User: A cysteine sits in a loop at this site on a bacterial universal stress protein, just ahead of a strand flanked by helices. How does a 77-residue minibinder meet it?

The target sequence is: MGWKGYTDTRERIFGEVADQVIRHAPCDLLLLKIAEEKQFRRCLFPTAGGPHAQLAAEFLNVLGKAFEMEVTASYVVPPGASEDQRSEAERWIEKTLVHFDVTLPLETQLIEAESVAGGLALASRDCDLVVIGAAKEPLFRKMLLGEIPEKVARHSPASVLVVKRYEGTVKSLFKRLMG

The starting binder is: GERPFKIKIVVKNGNAEISLDADATFYDSPDNKEIEGYGKLTLTDDKKTLKFNVKLIYYISEQGDEILVIQLRRKPN

A model of the two together, with the target as the first chain:
Amino acid sequence: MGWKGYTDTRERIFGEVADQVIRHAPCDLLLLKIAEEKQFRRCLFPTAGGPHAQLAAEFLNVLGKAFEMEVTASYVVPPGASEDQRSEAERWIEKTLVHFDVTLPLETQLIEAESVAGGLALASRDCDLVVIGAAKEPLFRKMLLGEIPEKVARHSPASVLVVKRYEGTVKSLFKRLMG
Amino acid sequence: GERPFKIKIVVKNGNAEISLDADATFYDSPDNKEIEGYGKLTLTDDKKTLKFNVKLIYYISEQGDEILVIQLRRKPN
Repeated sequence: MGWKGYTDTRERIFGEVADQVIRHAPCDLLLLKIAEEKQFRRCLFPTAGGPHAQLAAEFLNVLGKAFEMEVTASYVVPPGASEDQRSEAERWIEKTLVHFDVTLPLETQLIEAESVAGGLALASRDCDLVVIGAAKEPLFRKMLLGEIPEKVARHSPASVLVVKRYEGTVKSLFKRLMG
Repeated sequence: GERPFKIKIVVKNGNAEISLDADATFYDSPDNKEIEGYGKLTLTDDKKTLKFNVKLIYYISEQGDEILVIQLRRKPN
């Protein structure tokens, strides 16, 4: 049986409970789809920079050490990407890397794929955890967390942690860290 | 109350401590199998401590996945 208007709202991987929290909570959110493997040794961190990705990196600084993770920061480029496209992708990764502790083992990777979400889901088959920020990319205003994070969570066999930073007047996590 | 739902992450080597205690409330409705809880999330490494009061909701999605939604709230003290 479909939802009202006969549109399948099952595209929301986290469901109605999460939707209500995302729409109404006045705070930062962590949304976790938990897979069978619970030792998080290999983590894929897709990133294009930005405040959600920054918050996600801050959690990884602690979680990565706690689980002794190998973290791969990644960006998807199309097959046959030009040198300019590859350089731009590397700059996006670098914007996020400044938030990582130098002691965390971190690698970088450009992933070649026709579909961003498909490429990330495929790459995540070798990982226990995907950590990804909610996105404000131009491709998605119809999904509350963003098309790519929701599709990765749906199709990845790994646990997926989506991090959403609250953009209201609440003080930033950085001010709390400086304490 | 009882604490029928706990998430505990054990860190070896002592450089960070992650603990999450939660009190949970079951919805007795067949349509809503949710566990709500409140607790503290403390992430500590050798130089930084992150502390949050958290509200969390645990449930099984329509696809059968375990879902945990955590609201990171600040406590004044």

Advisor: The binder's fifth strand pairs with the target's strand, making backbone hydrogen bonds to target Asp28, Leu30, Leu32 and Ile34, beside the cysteine, Cys27. Other binder strands cover the target's helices around Val17 and Phe59. Every structure and outcome here is computed, and none is measured.

User: With that binder as the parent sequence, what happens to binding in the Ile9Met, Phe52Trp, Gln71Ile variant?

Advisor: It likely drops sharply, and no reliable complex is predicted. In the parent, binder Phe52 rests against target Phe59 and Arg176, Gln71 lies among target Val21, Ala25, Cys27 and Leu29, and Ile9 has no lasting contact. A larger ring or a branched side chain may fit poorly, but the mutations can't be judged separately.

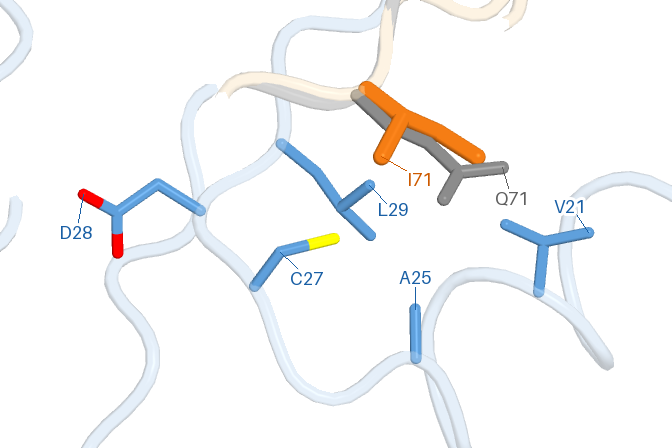
Gln71Ile near target Val21, Ala25, Cys27 and Leu29, with the old side chain gray, the new one orange and the target's residues blue. Throughout, dashed lines are the polar contacts of just the one model drawn; some don't hold up in repeat predictions, and the text doesn't count them.

User: What's the verdict on Leu43Gln with Leu68Lys?

Advisor: Unfavourable, with much weaker predicted binding and no dependable pose. Binder Leu43 covers target Phe59 and Val62, a greasy patch that polar glutamine probably suits poorly. Leu68 bonds to target Leu32 through its backbone, so any harm from lysine may be indirect.

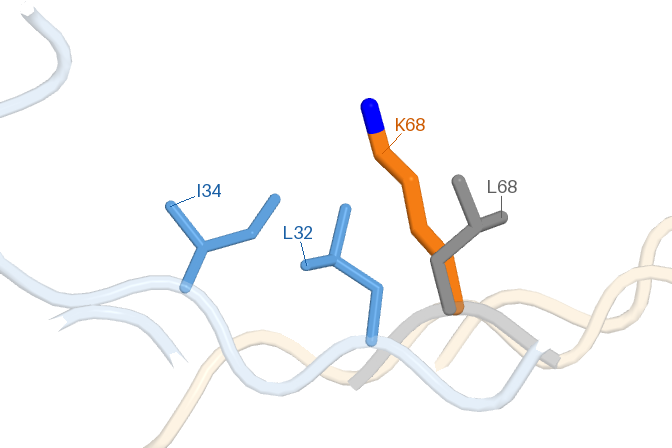
Leu68Lys beside target Leu32 and Ile34.

User: Say whether Gln63Leu with Arg73Val raises binding.

Advisor: It doesn't; predicted binding falls steeply, and the binder can't be placed with confidence. In the parent, binder Gln63 only grazes target Ile13 and Arg154, while Arg73 leans on target Cys27. Such modest contacts don't explain so large a loss.

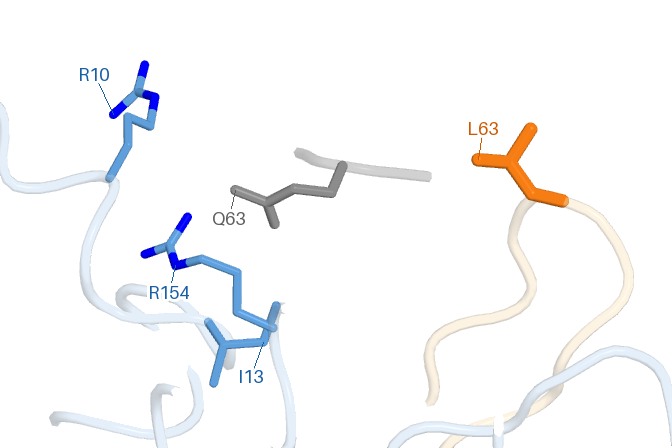
Gln63Leu, laid onto the earlier design's pose, near target Arg10, Ile13 and Arg154.

User: How does binding change with Glu34Pro, Val69Ser and Gln71Lys?

Advisor: It likely goes down. Binder Val69 nestles against target Val21 and Leu31, whereas serine hardly reaches them, plausibly leaving a hydrophobic gap. Lys71 keeps glutamine's neighbours but brings a charge among them. Pro34 skims target Val17 as glutamate does, and binder Ile57 loses its hold on that valine.

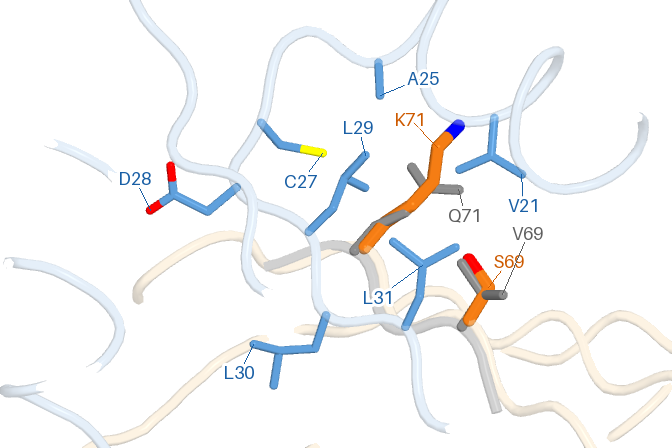
Gln71Lys and Val69Ser near target Val21, Cys27, Leu29 and Leu31.

User: What's the verdict on Val11Thr, Ile18Val and Gln63Glu?

Advisor: Favourable: predicted binding improves greatly. Binder Glu63 turns a glancing contact into a salt bridge with target Arg154. Thr11 keeps valine's contact with target Ala66 and adds Phe67, while the smaller Val18 settles against target Leu63. Binder Leu43 also reaches that leucine, and Asp46 pairs with target Lys65. Better charge pairing and closer fit could both contribute, and all three mutations enter the parent sequence.

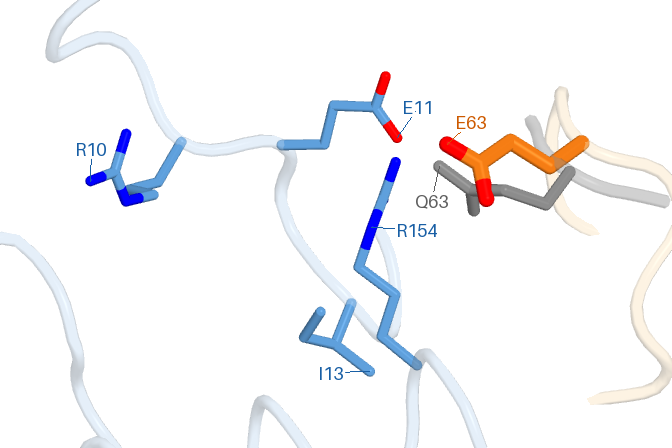
Gln63Glu near target Arg10, Glu11, Ile13 and Arg154.

User: Say whether Asp45Glu, Val69Met and Gln71Leu raise binding.

Advisor: They don't; predicted binding is flat, so the parent stays. Binder Glu45 preserves the salt bridge to target Lys65, and Met69 covers target Ala18, Val21 and Leu31 as valine does. Leu71 loses target Ala25 but keeps its other neighbours, so position 71 apparently needn't be polar.

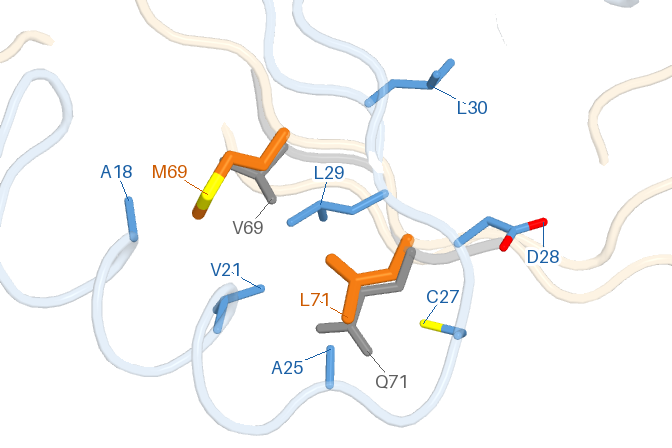
Gln71Leu and Val69Met near target Ala18, Val21, Cys27 and Leu29.

User: What happens to binding with Leu43Pro, Asp46Asn and Asp65Ser?

Advisor: It likely falls a long way. Binder Pro43 keeps target Val62 but gives up Phe59 and Leu63, and proline, lacking a backbone NH, may disturb its strand. Neutral Asn46 loses the salt bridge to target Lys65. Ser65 still touches target Lys33, making the other two the likelier causes.

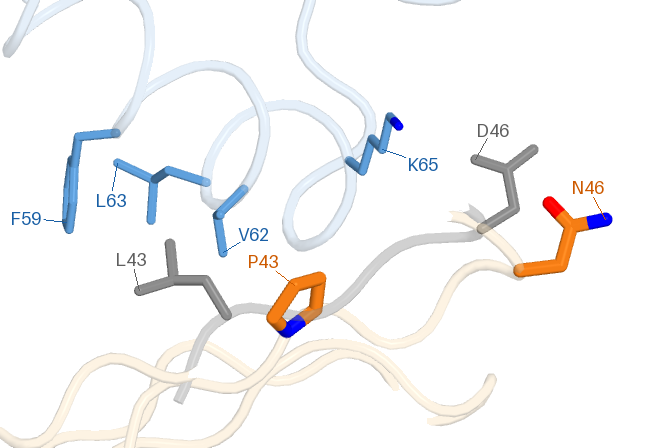
Leu43Pro and Asp46Asn near target Phe59, Val62, Leu63 and Lys65.

User: What's the verdict on Glu66Pro with Arg73Tyr?

Advisor: Favourable: predicted binding improves. Binder Tyr73 lies against target Cys27, which arginine only brushes in the current parent. Pro66 retains both the backbone hydrogen bond and the side-chain contact with target Ile34. Tyrosine may give better cover, and proline may stiffen the strand's start. Both are carried forward.

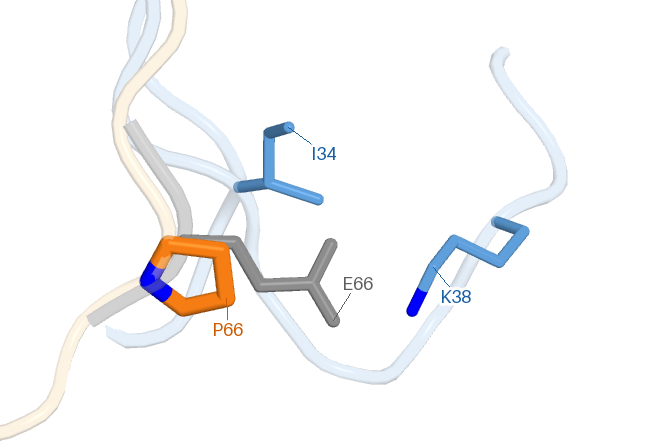
Glu66Pro near target Ile34 and Lys38.

User: Say whether Lys47Asp with Ile70Val raises binding.

Advisor: It doesn't; binding is predicted to hold level, and the parent is kept. Binder Asp47 forfeits lysine's salt bridge to target Asp101, suggesting that this loop pairing is dispensable. Val70, though smaller, still contacts target Leu30 and bonds to its backbone.

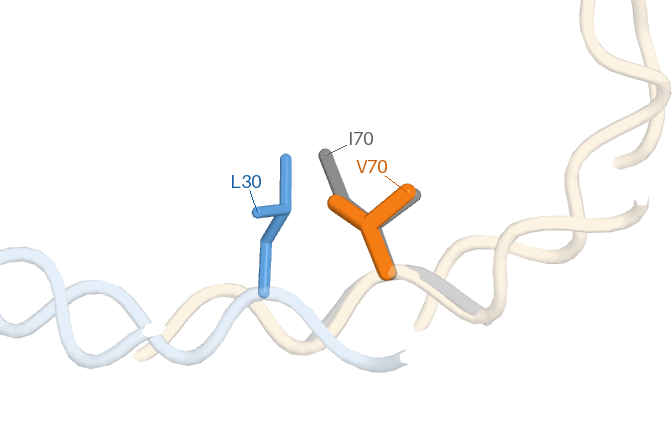
Ile70Val beside target Leu30.

User: What happens to binding in the Asn13Gln, Glu17Arg, Lys47Ala variant?

Advisor: It likely stays put, as does the parent. Binder Gln13 remains against target Ala66 and Glu68 but drops the hydrogen bond to the backbone of target Lys65. Position 17 skims target Val62 with either charge. Ala47 lets go of target Asp101, and binder Lys48 takes over that salt bridge, perhaps compensating.

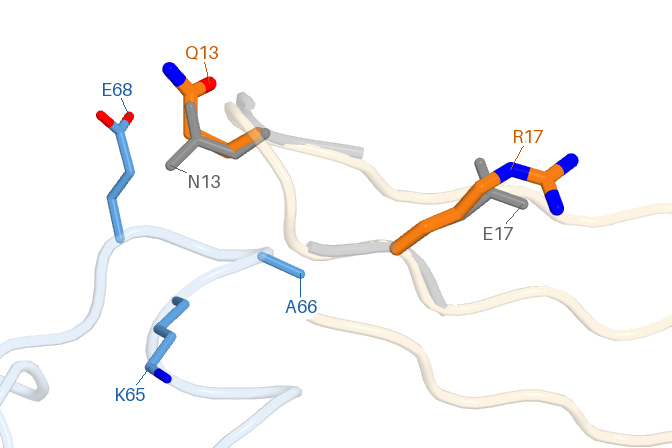
Asn13Gln and Glu17Arg near target Lys65, Ala66 and Glu68.

User: What's the verdict on Leu43Phe, Tyr59Lys and Glu63Trp?

Advisor: Unfavourable, with weaker predicted binding. Binder Phe43 keeps leucine's partners. Lys59 touches target Gly15 but loses tyrosine's contact with target Val17 and its hydrogen bonds to the backbone of target Phe14 and Ala18. Trp63 trades the salt bridge for contact with target Ile13, Phe14 and Arg154. The added bulk seems not to repay the lost polar bonds.

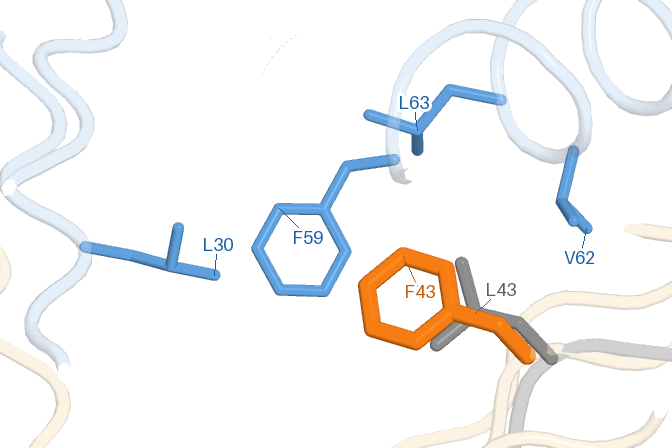
Leu43Phe among target Leu30, Phe59, Val62 and Leu63.

User: Say whether Tyr59Phe with Leu72Phe raises binding.

Advisor: It doesn't; it lowers predicted binding greatly, and the pose moves. Without its hydroxyl, the binder's Phe59 makes no lasting target contact. Binder Phe72 keeps leucine's contacts with target Asp28, Leu30 and Phe59 and adds Leu29, but its bulk may push the binder out of position.

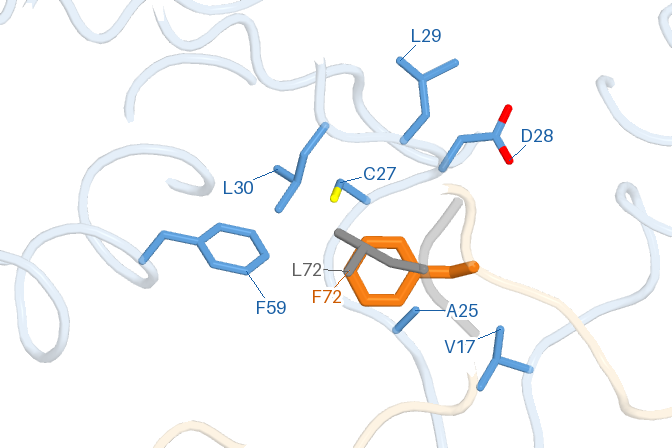
Leu72Phe near target Asp28, Leu29, Leu30 and Phe59, with the old binder laid onto the new pose.

User: What do Val10Lys, Glu17Ser and Val69Ile do to binding?

Advisor: They likely leave it about the same, and none is adopted. Binder position 10 has no stable target contact either way, and Ser17, like glutamate, only skirts the target. Ile69 exchanges target Val21 for Val17 while keeping Ala18 and Leu31, so this patch seems to accept several hydrophobic shapes.

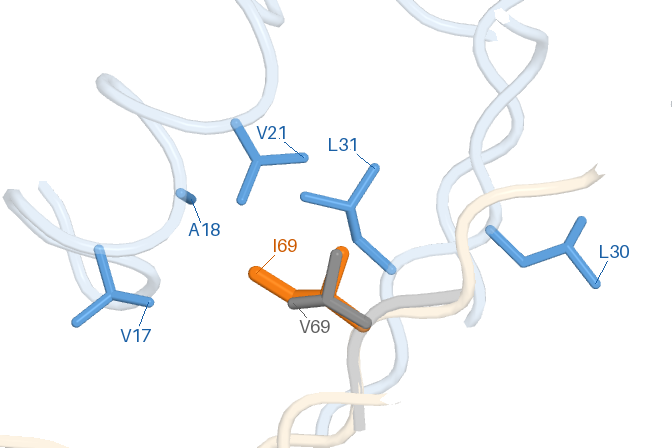
Val69Ile among target Val17, Ala18, Val21 and Leu31.

User: What's the verdict on Asp45Trp, Tyr59Phe and Leu72His?

Advisor: Unfavourable, with far weaker predicted binding and no trustworthy pose. The binder gives up Asp45's charge pairing with target Lys65 and Tyr59's hydrogen-bonding hydroxyl. Histidine also puts a polar ring where leucine meets target Leu30 and Phe59. Any of these could be responsible.

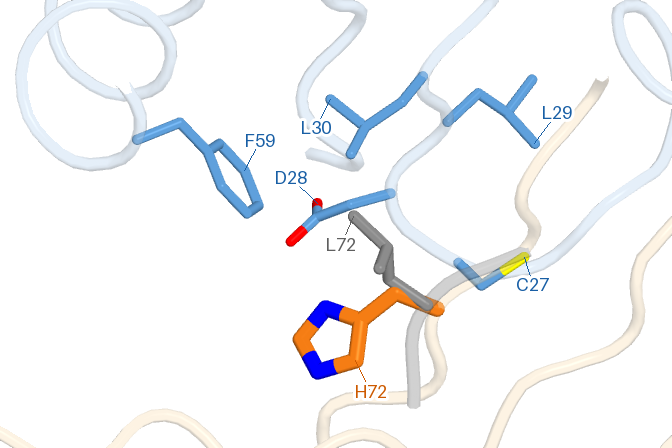
Leu72His near target Asp28, Leu30 and Phe59.

User: Say whether Thr11Leu, Leu50Arg and Leu72Phe raise binding.

Advisor: They don't; predicted binding drops heavily. Binder Leu11 keeps target Ala66 and Phe67, Arg50 gains a salt bridge with target Glu58, and Phe72 holds leucine's contacts, although binder Leu43 slips off target Leu63. The contacts say little about why, but a ring at 72 again accompanies a large loss, this time with binder Tyr59 intact.

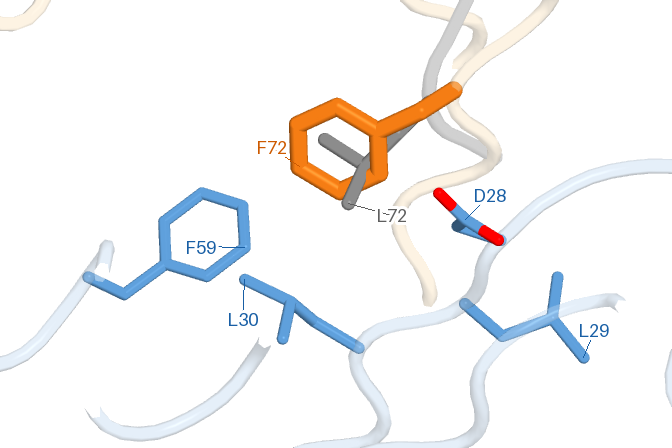
Leu72Phe beside target Asp28, Leu29, Leu30 and Phe59.

User: What happens to binding with Lys48Arg, Tyr58Leu and Glu63Tyr?

Advisor: It likely holds steady, so the parent stands. Binder Arg48 presses closer to target Asn61 and Val62 and pairs with target Asp101, while Leu58 loosens the contact with target Ile34. Tyr63 replaces the salt bridge with a hydrogen bond to the backbone of target Arg10 and contact with Arg10, Ile13 and Arg154. Gains and losses may cancel.

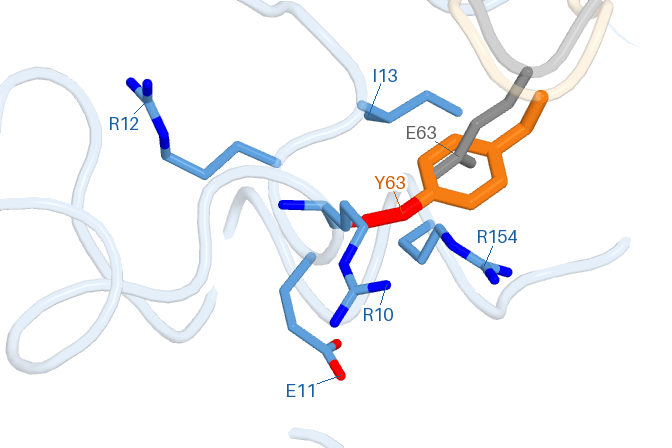
Glu63Tyr near target Arg10, Ile13 and Arg154.

User: What's the verdict on Leu68His with Tyr73Arg?

Advisor: Unfavourable: predicted binding is much weaker. Binder Arg73 returns to merely brushing target Cys27, and binder Asn13 loses its hold on target Lys65 and Ala66. His68 keeps the backbone bond to target Leu32. Since earlier parents tolerate Arg73, the polar replacement at 68 is also suspect.

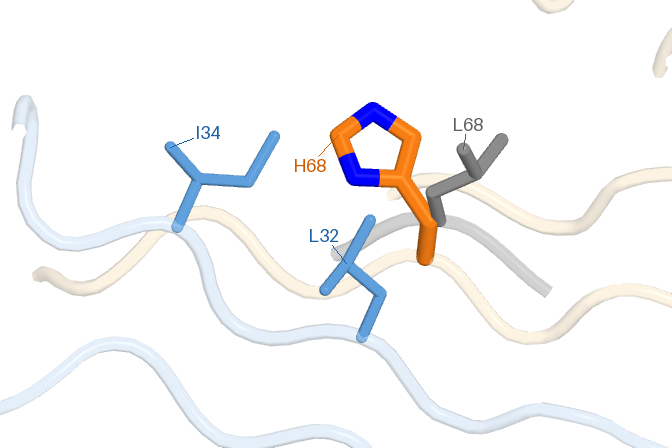
Leu68His beside target Leu32 and Ile34.

User: Say whether Val18Ile with Pro66Tyr raises binding.

Advisor: It doesn't; a large fall is predicted. Binder Ile18, despite being bigger, loses valine's contact with target Leu63, and nearby binder Asn13 and Ala16 lose contacts with the same helix. Tyr66 keeps proline's contacts with target Ile34. A poorer fit at 18 or a less rigid 66 could be the cause.

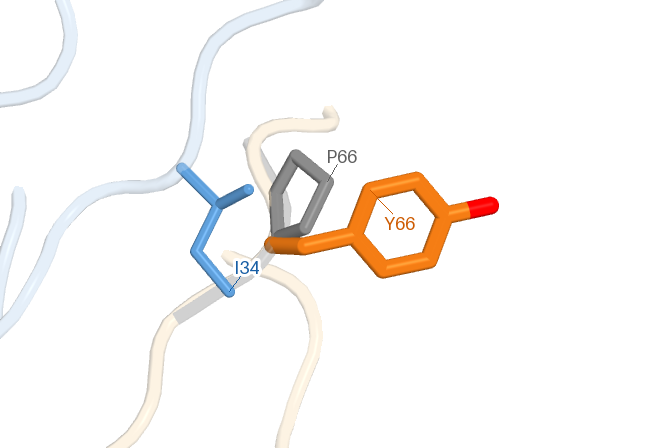
Pro66Tyr beside target Ile34.

User: Which design is best overall?

Advisor: The parent carrying Val11Thr, Ile18Val, Gln63Glu, Glu66Pro and Arg73Tyr. It is predicted to bind far better than the start, with a confidently modelled interface.

Its sequence is: GERPFKIKIVTKNGNAEVSLDADATFYDSPDNKEIEGYGKLTLTDDKKTLKFNVKLIYYISEEGDPILVIQLYRKPN

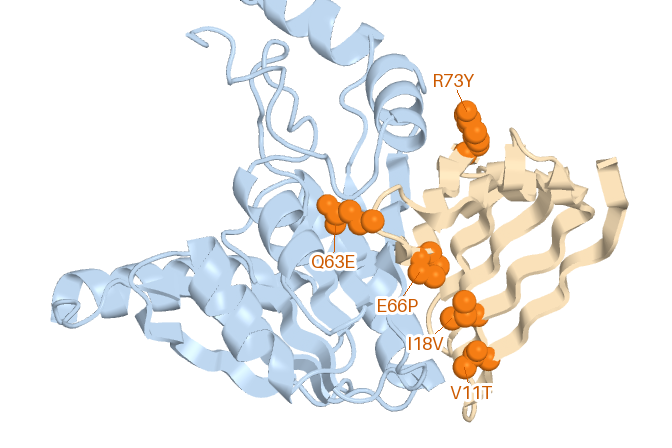
The whole final complex, with the target pale blue, the binder pale orange and the side chains that differ from the start as orange spheres.

User: So what does this target want from a binder?

Advisor: The predictions favor a strand paired along target Asp28 to Ile34, with binder Pro66, Leu68, Ile70 or Val70, and Leu72 making the backbone bonds. They favor a hydrophobic residue at 69, glutamine or leucine at 71, and Tyr73 against target Cys27.

Over the helices, they favor binder Leu43 and Phe52 on target Phe59, compact Thr11 and Val18 near target Ala66 and Leu63, and Tyr59 hydrogen-bonding to the target's backbone. Acidic residues suit binder 45, facing target Lys65, and 63, facing target Arg154, though tyrosine also serves there. Binder positions 10, 17 and 47 look permissive.

They disfavor rings at binder 72, polar residues at 43, 68 or 69, proline at 43 and loss of Tyr59's hydroxyl. Because every trial combines mutations, each of these preferences remains an inference.